Scientist: The target is a bacterial thioredoxin-like fold domain-containing protein: MKIEVLGPGCPKCHDTFGKVRQVLDEVKLEAELVKITDVFEIIDKGISITPALIVEGEVKFQGRVPSIADIRNLLLEAKG

The starting antibody Fv is: VH: QVQLVQSGAEVKKPGASVKVSCKASGYTFTDYGMHWVRQAPGQRLEWMGDITSTNGPTGYNQKFKGRVTITRDTSASTAYMELSSLRSEDTAVYYCARGYDGTLDSWGQGTLVTVSS VL: DIVMTQSPLSLPVTPGEPASISCRSRQSLVHRNGQTFLAWYLQKPGQSPQLLIYKVSDRASGVPDRFSGSGSGTDFTLKISRVEAEDVGVYYCFQRSRGTSTFGGGTKLEIK

A model of the two together, with the target as the first chain:
Amino acid sequence: MKIEVLGPGCPKCHDTFGKVRQVLDEVKLEAELVKITDVFEIIDKGISITPALIVEGEVKFQGRVPSIADIRNLLLEAKG
Amino acid sequence: QVQLVQSGAEVKKPGASVKVSCKASGYTFTDYGMHWVRQAPGQRLEWMGDITSTNGPTGYNQKFKGRVTITRDTSASTAYMELSSLRSEDTAVYYCARGYDGTLDSWGQGTLVTVSS
Amino acid sequence: DIVMTQSPLSLPVTPGEPASISCRSRQSLVHRNGQTFLAWYLQKPGQSPQLLIYKVSDRASGVPDRFSGSGSGTDFTLKISRVEAEDVGVYYCFQRSRGTSTFGGGTKLEIK
């Protein structure tokens, strides 16, 4: 499973990354967690508002920090 | 706190090369790009190129294409700019600057490179 | 390269008065995701440049709120609501695009 957290390193982006790492540890899920901070890579991924989360190539959200519960549900659904 | 510390002043002859270092501290070095900007005496700032936040490509100002090489050593948190085939008009202060959100948010102290015969 | 033109080249200001600096690009700086990477820097005498404004209007950390940025497309403005003696220096606009990044020619702000 590949998980990409996108943003230029703003506080919301750091918060999102930390929450994803916390949930991965909580549910014992092995994943490749990648941080994308380059603005042209973010544009190439089709993201207009950061923070953003991409799981297995699918944009799950952009423009807000998701809750721990939202992340848990997303990752458990993607596990299947 | 973000800190960019550059190597000391250099005096070079025309035709030589110079390699300027920029040691970063106070942040996760690999999360950000590094840019190089120069300023000849009394002149405007001039963007030379960058290296991206990951193993991504370098970008170069076409004015310097073929003469400038930008690299980094991630284990040492250090970026490098090497300018070859120096000419007298390359006399300038050379700055490194951290890339953040489409801008250059933190700058080194500058390195004077003097090219004289 | 995207040419960036600043005006005025020199700006003498009485302390306490407002100042306005214009930056124009020859082509739109709006990227396909709707973002514009237009920044303003101040280079005080004998110092490295420092970031004032990024993404057109976002103030960098520690920058006083008397500095503001505005504009869109090709026309951008930096305003200082009340100039102080410490604001002396050369102001540069800067754009970042894929494969090219350019500074404006600079505007020298002076106290008269």
């Amino acid at each position: 499973m590949k998980i990409e957290v996108l943003g230029p390193g703003c506080p919301k982006c750091h918060d999102t990354f930390g929450k994803v790492r916390q949930v991965l540890d909580e549910v014992k899920l092995e994943a490749e967690l990648v941080k994308i901070t380059d603005v042209f890579e973010i544009i190439d991924k089709g993201i207009s508002i950061t923070p953003a989360l991409i799981v297995e190539g699918e944009v799950k959200f952009q423009g807000r920090v998701p809750s721990i519960a939202d992340i848990r549900n997303l990752l458990l659904e993607a596990k299947g | 706190q973000v800190q960019l510390v550059q190597s000391g002043a250099e005096v070079k002859k025309p035709g030589a090369s110079v390699k300027v270092s920029c040691k970063a501290s106070g942040y996760t070095f690999t999360d950000y790009g590094m840019h190089w900007v120069r300023q000849a005496p009394g002149q405007r700032l001039e963007w030379m190129g960058d290296i991206t936040s990951t193993n991504g490509p370098t970008g170069y100002n076409q004015k310097f294409k073929g003469r400038v090489t930008i690299t980094r050593d991630t284990s040492a948190s250090t970026a490098y700019m090497e300018l070859s085939s120096l000419r007298s008009e390359d006399t300038a202060v050379y700055y490194c600057a951290r890339g953040y959100d489409g801008t250059l948010d933190s700058w080194g102290q500058g390195t004077l490179v003097t090219v004289s015969s | 390269d995207i040419v960036m033109t600043q005006s005025p080249l020199s700006l003498p200001v009485t302390p306490g008065e407002p100042a306005s600096i214009s930056c124009r690009s020859r082509q739109s700086l709006v990227h396909r995701n709707g973002q514009t990477f237009l920044a303003w820097y101040l280079q005080k005498p004998g110092q490295s440049p420092q970031l004032l404004i990024y993404k057109v209007s976002d103030r960098a950390s520690g920058v006083p709120d008397r500095f503001s940025g505005s504009g869109s497309g090709t026309d951008f403005t930096l305003k200082i609501s009340r100039v102080e003696a410490e604001d002396v220096g050369v102001y540069y606009c800067f754009q970042r695009s894929r494969g090219t990044s350019t500074f404006g020619g600079g505007t020298k702000l002076e106290i008269k």

Colleague: All structures and effects on binding here are computed, not measured.

Scientist: Numbering each chain sequentially, with H: and L: for the antibody's heavy and light chains and no prefix for the target, what does H:Thr54Ser + H:Tyr100Phe + L:Ser97Gly do?

Colleague: It comes out ahead in the prediction and becomes the baseline. H:Ser54 hydrogen-bonds to Glu41, which threonine only grazed. H:Phe100 rests on Pro8 and Gly9 as tyrosine did, suggesting the hydroxyl is dispensable, and L:Gly97 still just brushes Phe40. The new bond may help, but no swap is tested alone.

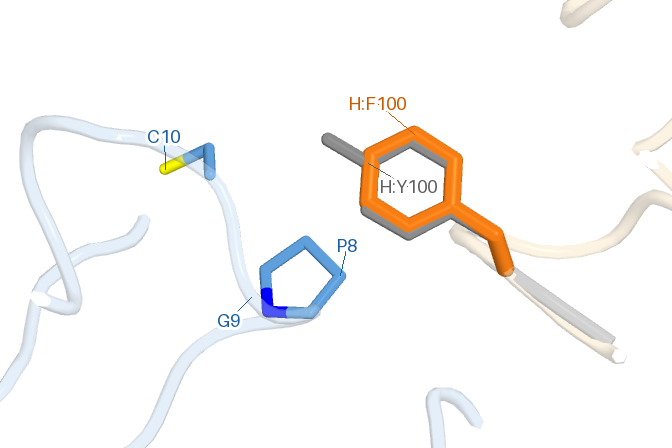
H:Tyr100Phe beside Pro8, Gly9 and Cys10, with the old side chain gray, the new orange and the target's residues blue. Dashes in these pictures mark polar contacts in a single prediction; only those that persist from model to model count as bonds in the text.

Scientist: What about H:Phe100Val + H:Gly102Ile + L:Arg32Ser?

Colleague: The calculation disfavors it. Valine hardly reaches Pro8 and Gly9, H:Ile102 finds no steady partner, and serine gives up arginine's salt bridge to Asp44. H:Ser54 also loses Glu41. New contacts between H:Asp31 and His14 apparently cannot compensate.

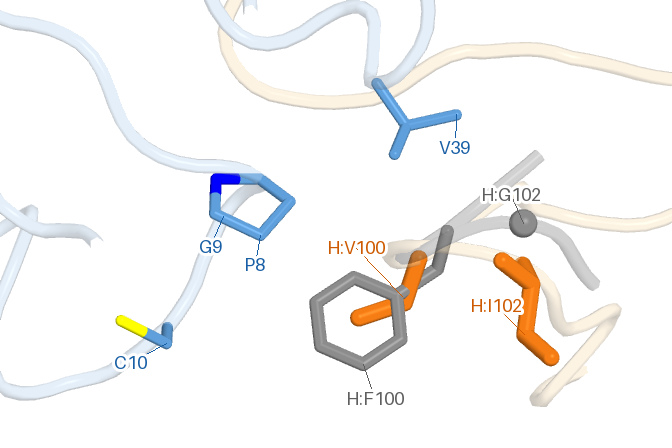
H:Phe100Val + H:Gly102Ile near Pro8, Gly9, Cys10 and Val39.

Scientist: And H:Ser53Leu + H:Gly102Met + L:Phe37Leu?

Colleague: It falls far behind in the prediction, with no reliable pose to explain why. Leucine cannot make H:Ser53's side-chain bond to Thr37, and may poorly replace L:Phe37's ring against Val39, Phe40 and Ile43.

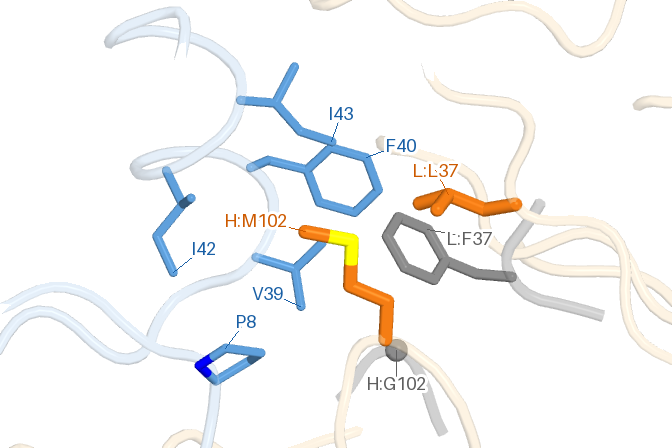
L:Phe37Leu + H:Gly102Met near Pro8, Val39, Phe40, Ile42 and Ile43.

Scientist: How does H:Phe100Ser + L:Phe37Trp + L:Gly97Ala fare?

Colleague: It is predicted to be very damaging. The binder's placement is uncertain, so I can only infer that serine is too small to cover Pro8 and Gly9, or tryptophan too bulky for L:Phe37's site.

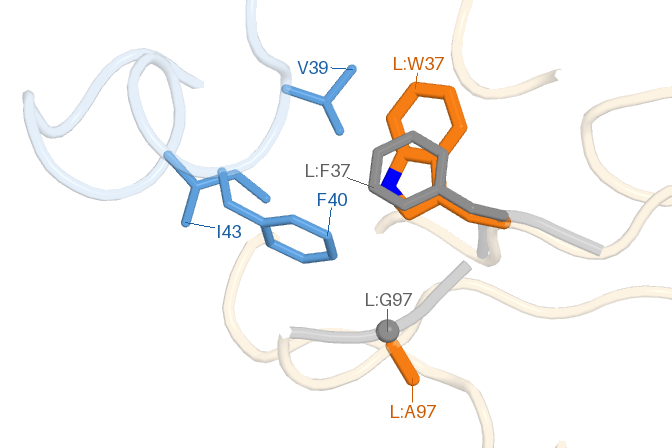
L:Phe37Trp + L:Gly97Ala overlaid on the earlier pose, with Val39, Phe40 and Ile43.

Scientist: What happens with H:Ser54Tyr + L:Asn33Tyr?

Colleague: This pair is favored by the calculation and joins the baseline. L:Tyr33 extends asparagine's contact with Ile43 across Gly46, Ile47 and Ser48. H:Tyr54 trades the bond to Glu41 for bonds to Lys2 and Glu4, and lies against Val34, Ile36 and Glu41, while H:Asn55 now bonds to Glu41. The broad rings plausibly help by covering more surface.

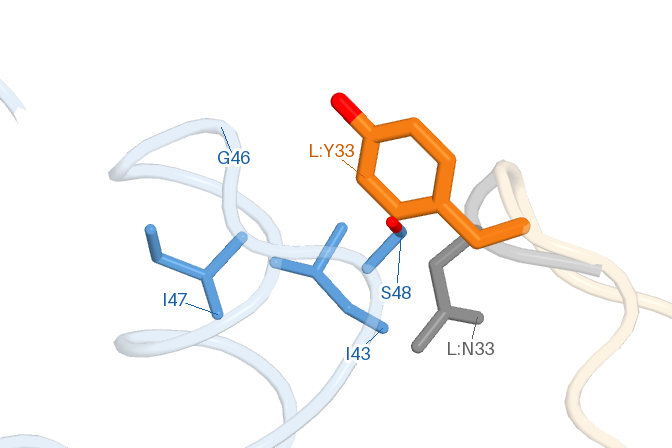
L:Asn33Tyr beside Ile43, Gly46, Ile47 and Ser48.

Scientist: And H:Phe100Gly + L:Arg96Ser?

Colleague: The calculation strongly disfavors it and yields no trustworthy pose. The swaps remove both the ring over Pro8 and Gly9 and the arginine that pairs with Asp38 and leans on Phe40. Either loss could be responsible.

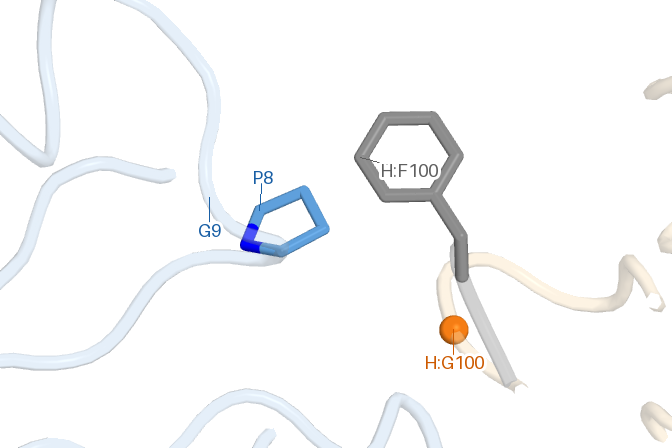
H:Phe100Gly overlaid on the earlier pose, with Pro8 and Gly9.

Scientist: What about H:Gly56Tyr + H:Gly99Glu?

Colleague: It is predicted to be advantageous, and both swaps carry forward. Neither glycine had a steady contact. H:Tyr56 now lies on Glu41 and hydrogen-bonds to Asp44, while H:Thr52 and H:Ser53 gain bonds to Asp38 and Glu41, respectively. H:Glu99 puts a like charge near Asp38, though a similar approach by H:Asp50 disappears. The added bonds may outweigh any repulsion.

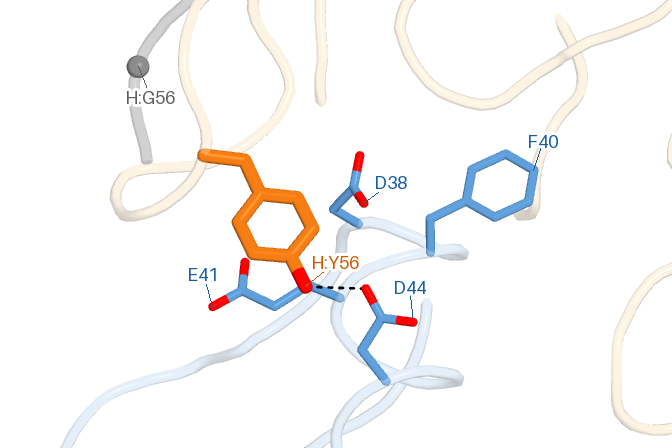
H:Gly56Tyr with Asp38, Phe40, Glu41 and Asp44, the old binder overlaid on the new pose.

Scientist: How about H:Tyr56Phe + H:Asp101Trp?

Colleague: That design comes out far behind in the prediction. Tryptophan reaches beyond Pro8 to Val39 and Thr50, but H:Phe56, lacking the hydroxyl, holds neither Asp44 nor Glu41. The bonds from H:Asp31 to Thr37 and H:Asn55 to Glu41 also vanish. Extra packing seems a poor trade for them.

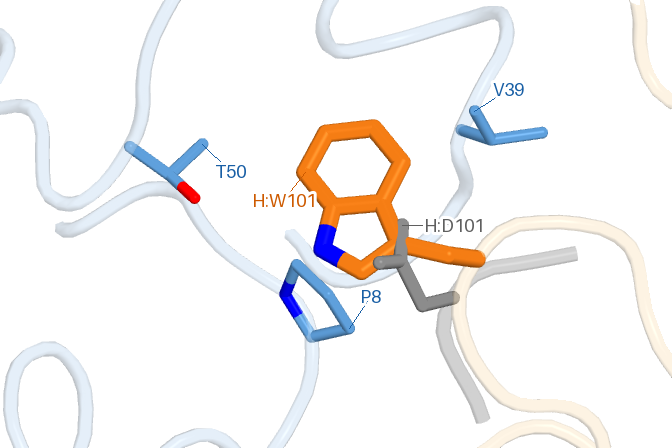
H:Asp101Trp beside Pro8, Val39 and Thr50.

Scientist: And H:Thr52Val + H:Asn55Arg + L:Phe37Val?

Colleague: It is heavily disfavored by the calculation. H:Arg55 turns a hydrogen bond with Glu41 into a salt bridge, but H:Val52 has no hydroxyl for Asp38, and L:Val37 only skims Val39 and Phe40. Those losses probably outweigh the charge pairing.

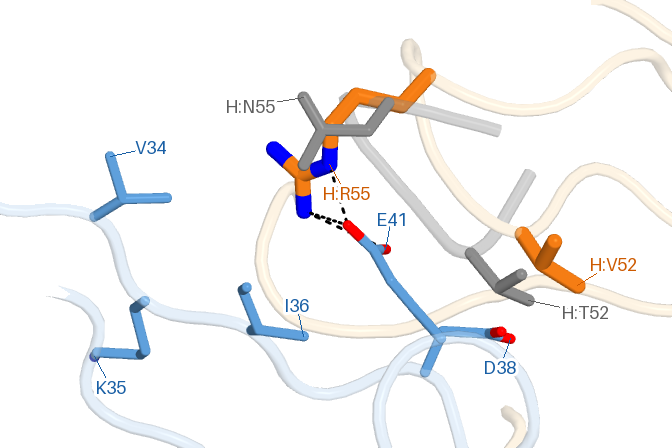
H:Asn55Arg + H:Thr52Val near Val34, Lys35, Ile36, Asp38 and Glu41.

Scientist: What does H:Tyr56Leu + H:Asp101Phe + L:Phe37Tyr do?

Colleague: The prediction puts it far behind. H:Phe101 adds Gly7, Val39 and Ile42 to its Pro8 contact, but H:Leu56 leaves Glu41 and Asp44 for Phe40, and H:Asp31 loses its salt bridge to Lys35. L:Tyr37 keeps only Val39, perhaps because a hydroxyl suits this nonpolar patch poorly.

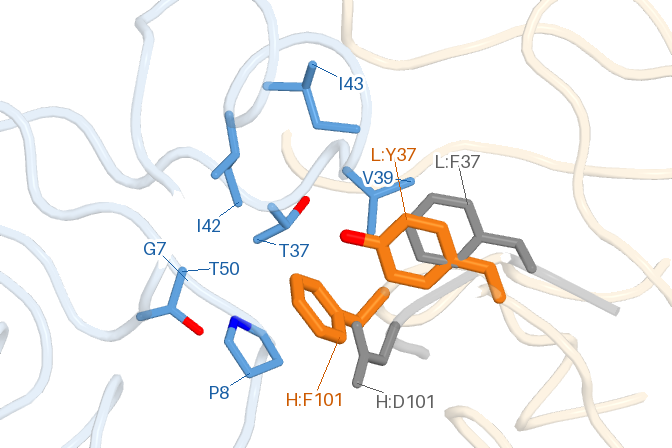
H:Asp101Phe + L:Phe37Tyr near Gly7, Pro8, Val39, Ile42 and Ile43.

Scientist: And H:Phe100Leu + H:Gly102Pro + L:Arg96Gly?

Colleague: These swaps are predicted to be severely damaging, and no dependable pose emerges. The ring on Pro8, Gly9 and Cys10 is gone, as is Asp38's positive partner. Proline might also distort the loop.

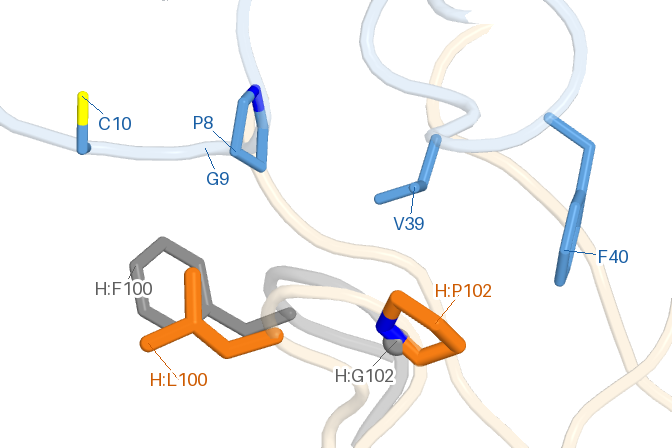
H:Phe100Leu + H:Gly102Pro near Pro8, Gly9, Cys10, Val39 and Phe40.

Scientist: How does H:Asp101Gly + L:Tyr33Leu + L:Arg96Ile compare?

Colleague: The calculation disfavors it by a wide margin. L:Leu33 keeps tyrosine's partners, while H:Gly101 loosens the contact with Pro8. L:Ile96 still meets Phe40 but cannot pair with Asp38, which also loses H:Thr52 and H:Ser53. That hints that arginine's charge matters as well as its bulk.

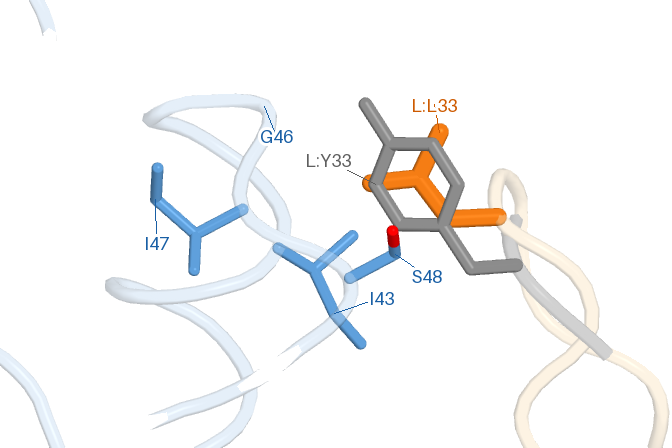
L:Tyr33Leu beside Ile43, Gly46, Ile47 and Ser48.

Scientist: What about H:Asp31Tyr + H:Asp101Glu + L:Arg96Ser?

Colleague: It lands far behind in the prediction. The side chains that formed salt bridges with Lys35 and Asp38 are both removed, but the pose is too uncertain to show which swap matters.

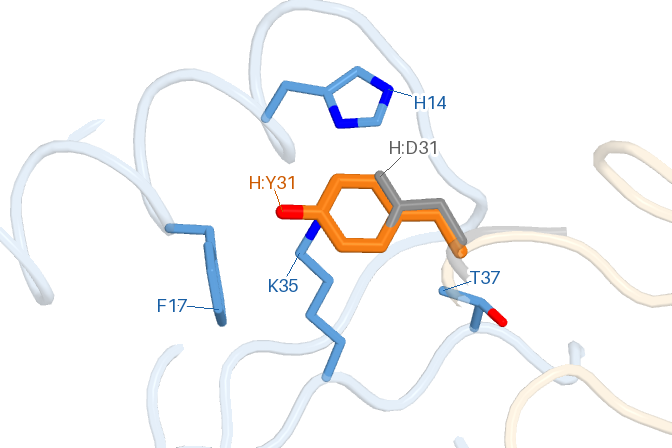
H:Asp31Tyr overlaid on the earlier pose, with His14, Phe17, Lys35 and Thr37.

Scientist: And H:Tyr56Gly + L:Tyr33Asn + L:Gly97Leu?

Colleague: This is predicted to be highly damaging. H:Gly56 lets go of Glu41 and Asp44, L:Asn33 retreats to Ile43 alone, and L:Leu97 merely grazes Phe40, as glycine did. Losing the tyrosines' reach is a likely cause.

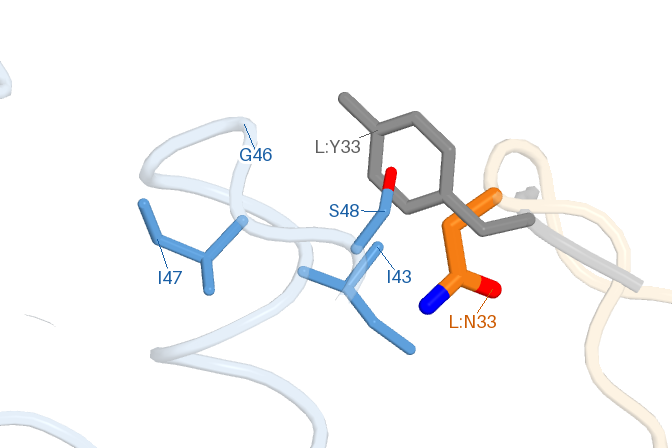
L:Tyr33Asn beside Ile43, Gly46, Ile47 and Ser48.

Scientist: What happens with H:Asp31Tyr + H:Asn55Thr?

Colleague: It is predicted to be tolerated, about level with the baseline, which stays. H:Tyr31 exchanges the Lys35 salt bridge for added packing against His14 and Phe17, keeping the backbone bond to Thr37. H:Thr55 still bonds to Glu41. So the earlier design with H:Tyr31 probably suffered from its other swaps.

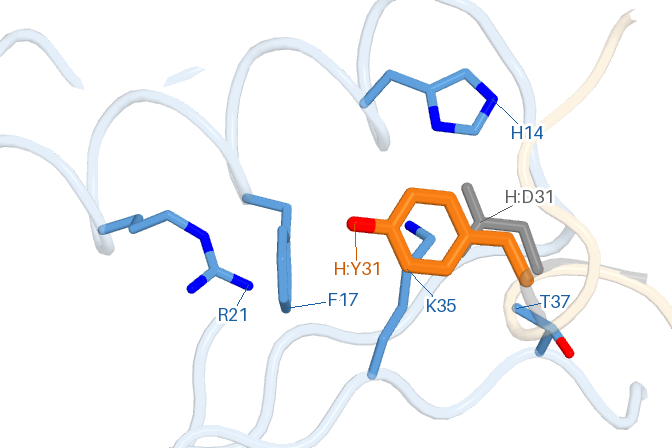
H:Asp31Tyr beside His14, Phe17, Arg21, Lys35 and Thr37.

Scientist: And H:Tyr32Phe + L:Tyr33Trp + L:Phe37Thr?

Colleague: The calculation strongly disfavors it. H:Phe32 still touches Gly9 but cannot bond to its backbone, L:Trp33 misses Ile47, and small, polar L:Thr37 leaves Ile43 and scarcely reaches Val39 and Phe40. Each loss could contribute.

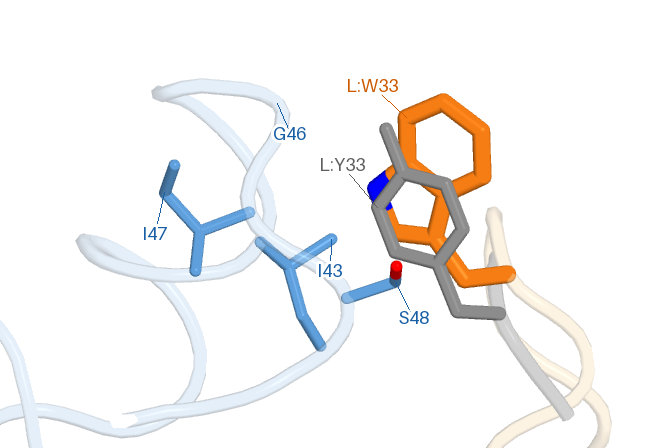
L:Tyr33Trp beside Ile43, Gly46, Ile47 and Ser48.

Scientist: Which design is best overall?

Colleague: The one carrying H:Thr54Tyr + H:Gly56Tyr + H:Gly99Glu + H:Tyr100Phe + L:Asn33Tyr + L:Ser97Gly. It comes out far ahead of the start in the prediction, with a confidently modelled interface. Its sequence is: VH: QVQLVQSGAEVKKPGASVKVSCKASGYTFTDYGMHWVRQAPGQRLEWMGDITSYNYPTGYNQKFKGRVTITRDTSASTAYMELSSLRSEDTAVYYCAREFDGTLDSWGQGTLVTVSS VL: DIVMTQSPLSLPVTPGEPASISCRSRQSLVHRYGQTFLAWYLQKPGQSPQLLIYKVSDRASGVPDRFSGSGSGTDFTLKISRVEAEDVGVYYCFQRGRGTSTFGGGTKLEIK

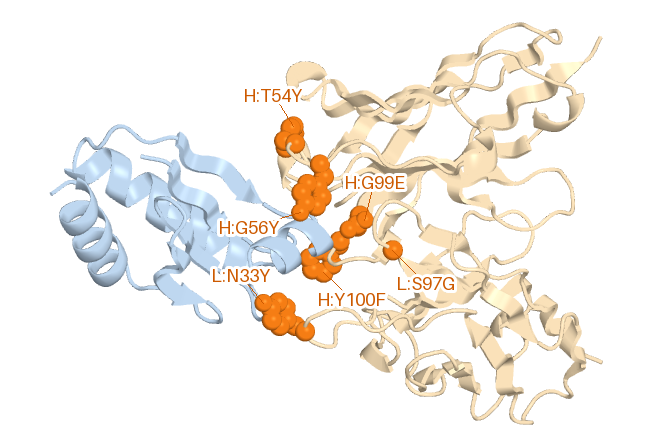
The final complex, with the target pale blue, the binder pale orange and side chains that differ from the start as orange spheres.

Scientist: So what does this target want from a binder?

Colleague: The predictions favor rings on its nonpolar surfaces: H:Phe100 over Pro8 to Cys10, L:Phe37 against Val39, Phe40 and Ile43, and L:Tyr33 across Ile43 and Gly46 to Ser48. For its acidic residues, they favor positive charges and hydrogen-bond donors: L:Arg96 and H:Thr52 at Asp38, H:Ser53 and H:Asn55 at Glu41, and H:Tyr56 and L:Arg98 at Asp44. H:Asp31 and H:Asn55 allow some variation, while H:Tyr54's role is unclear because its contacts do not persist in the final model.

Since the swaps came in groups, these preferences are inferences. Still, the predictions argue against shrinking H:Phe100, replacing L:Phe37, removing L:Arg96's charge, or giving up H:Tyr56's hydroxyl while adding nonpolar bulk in place of H:Asp101.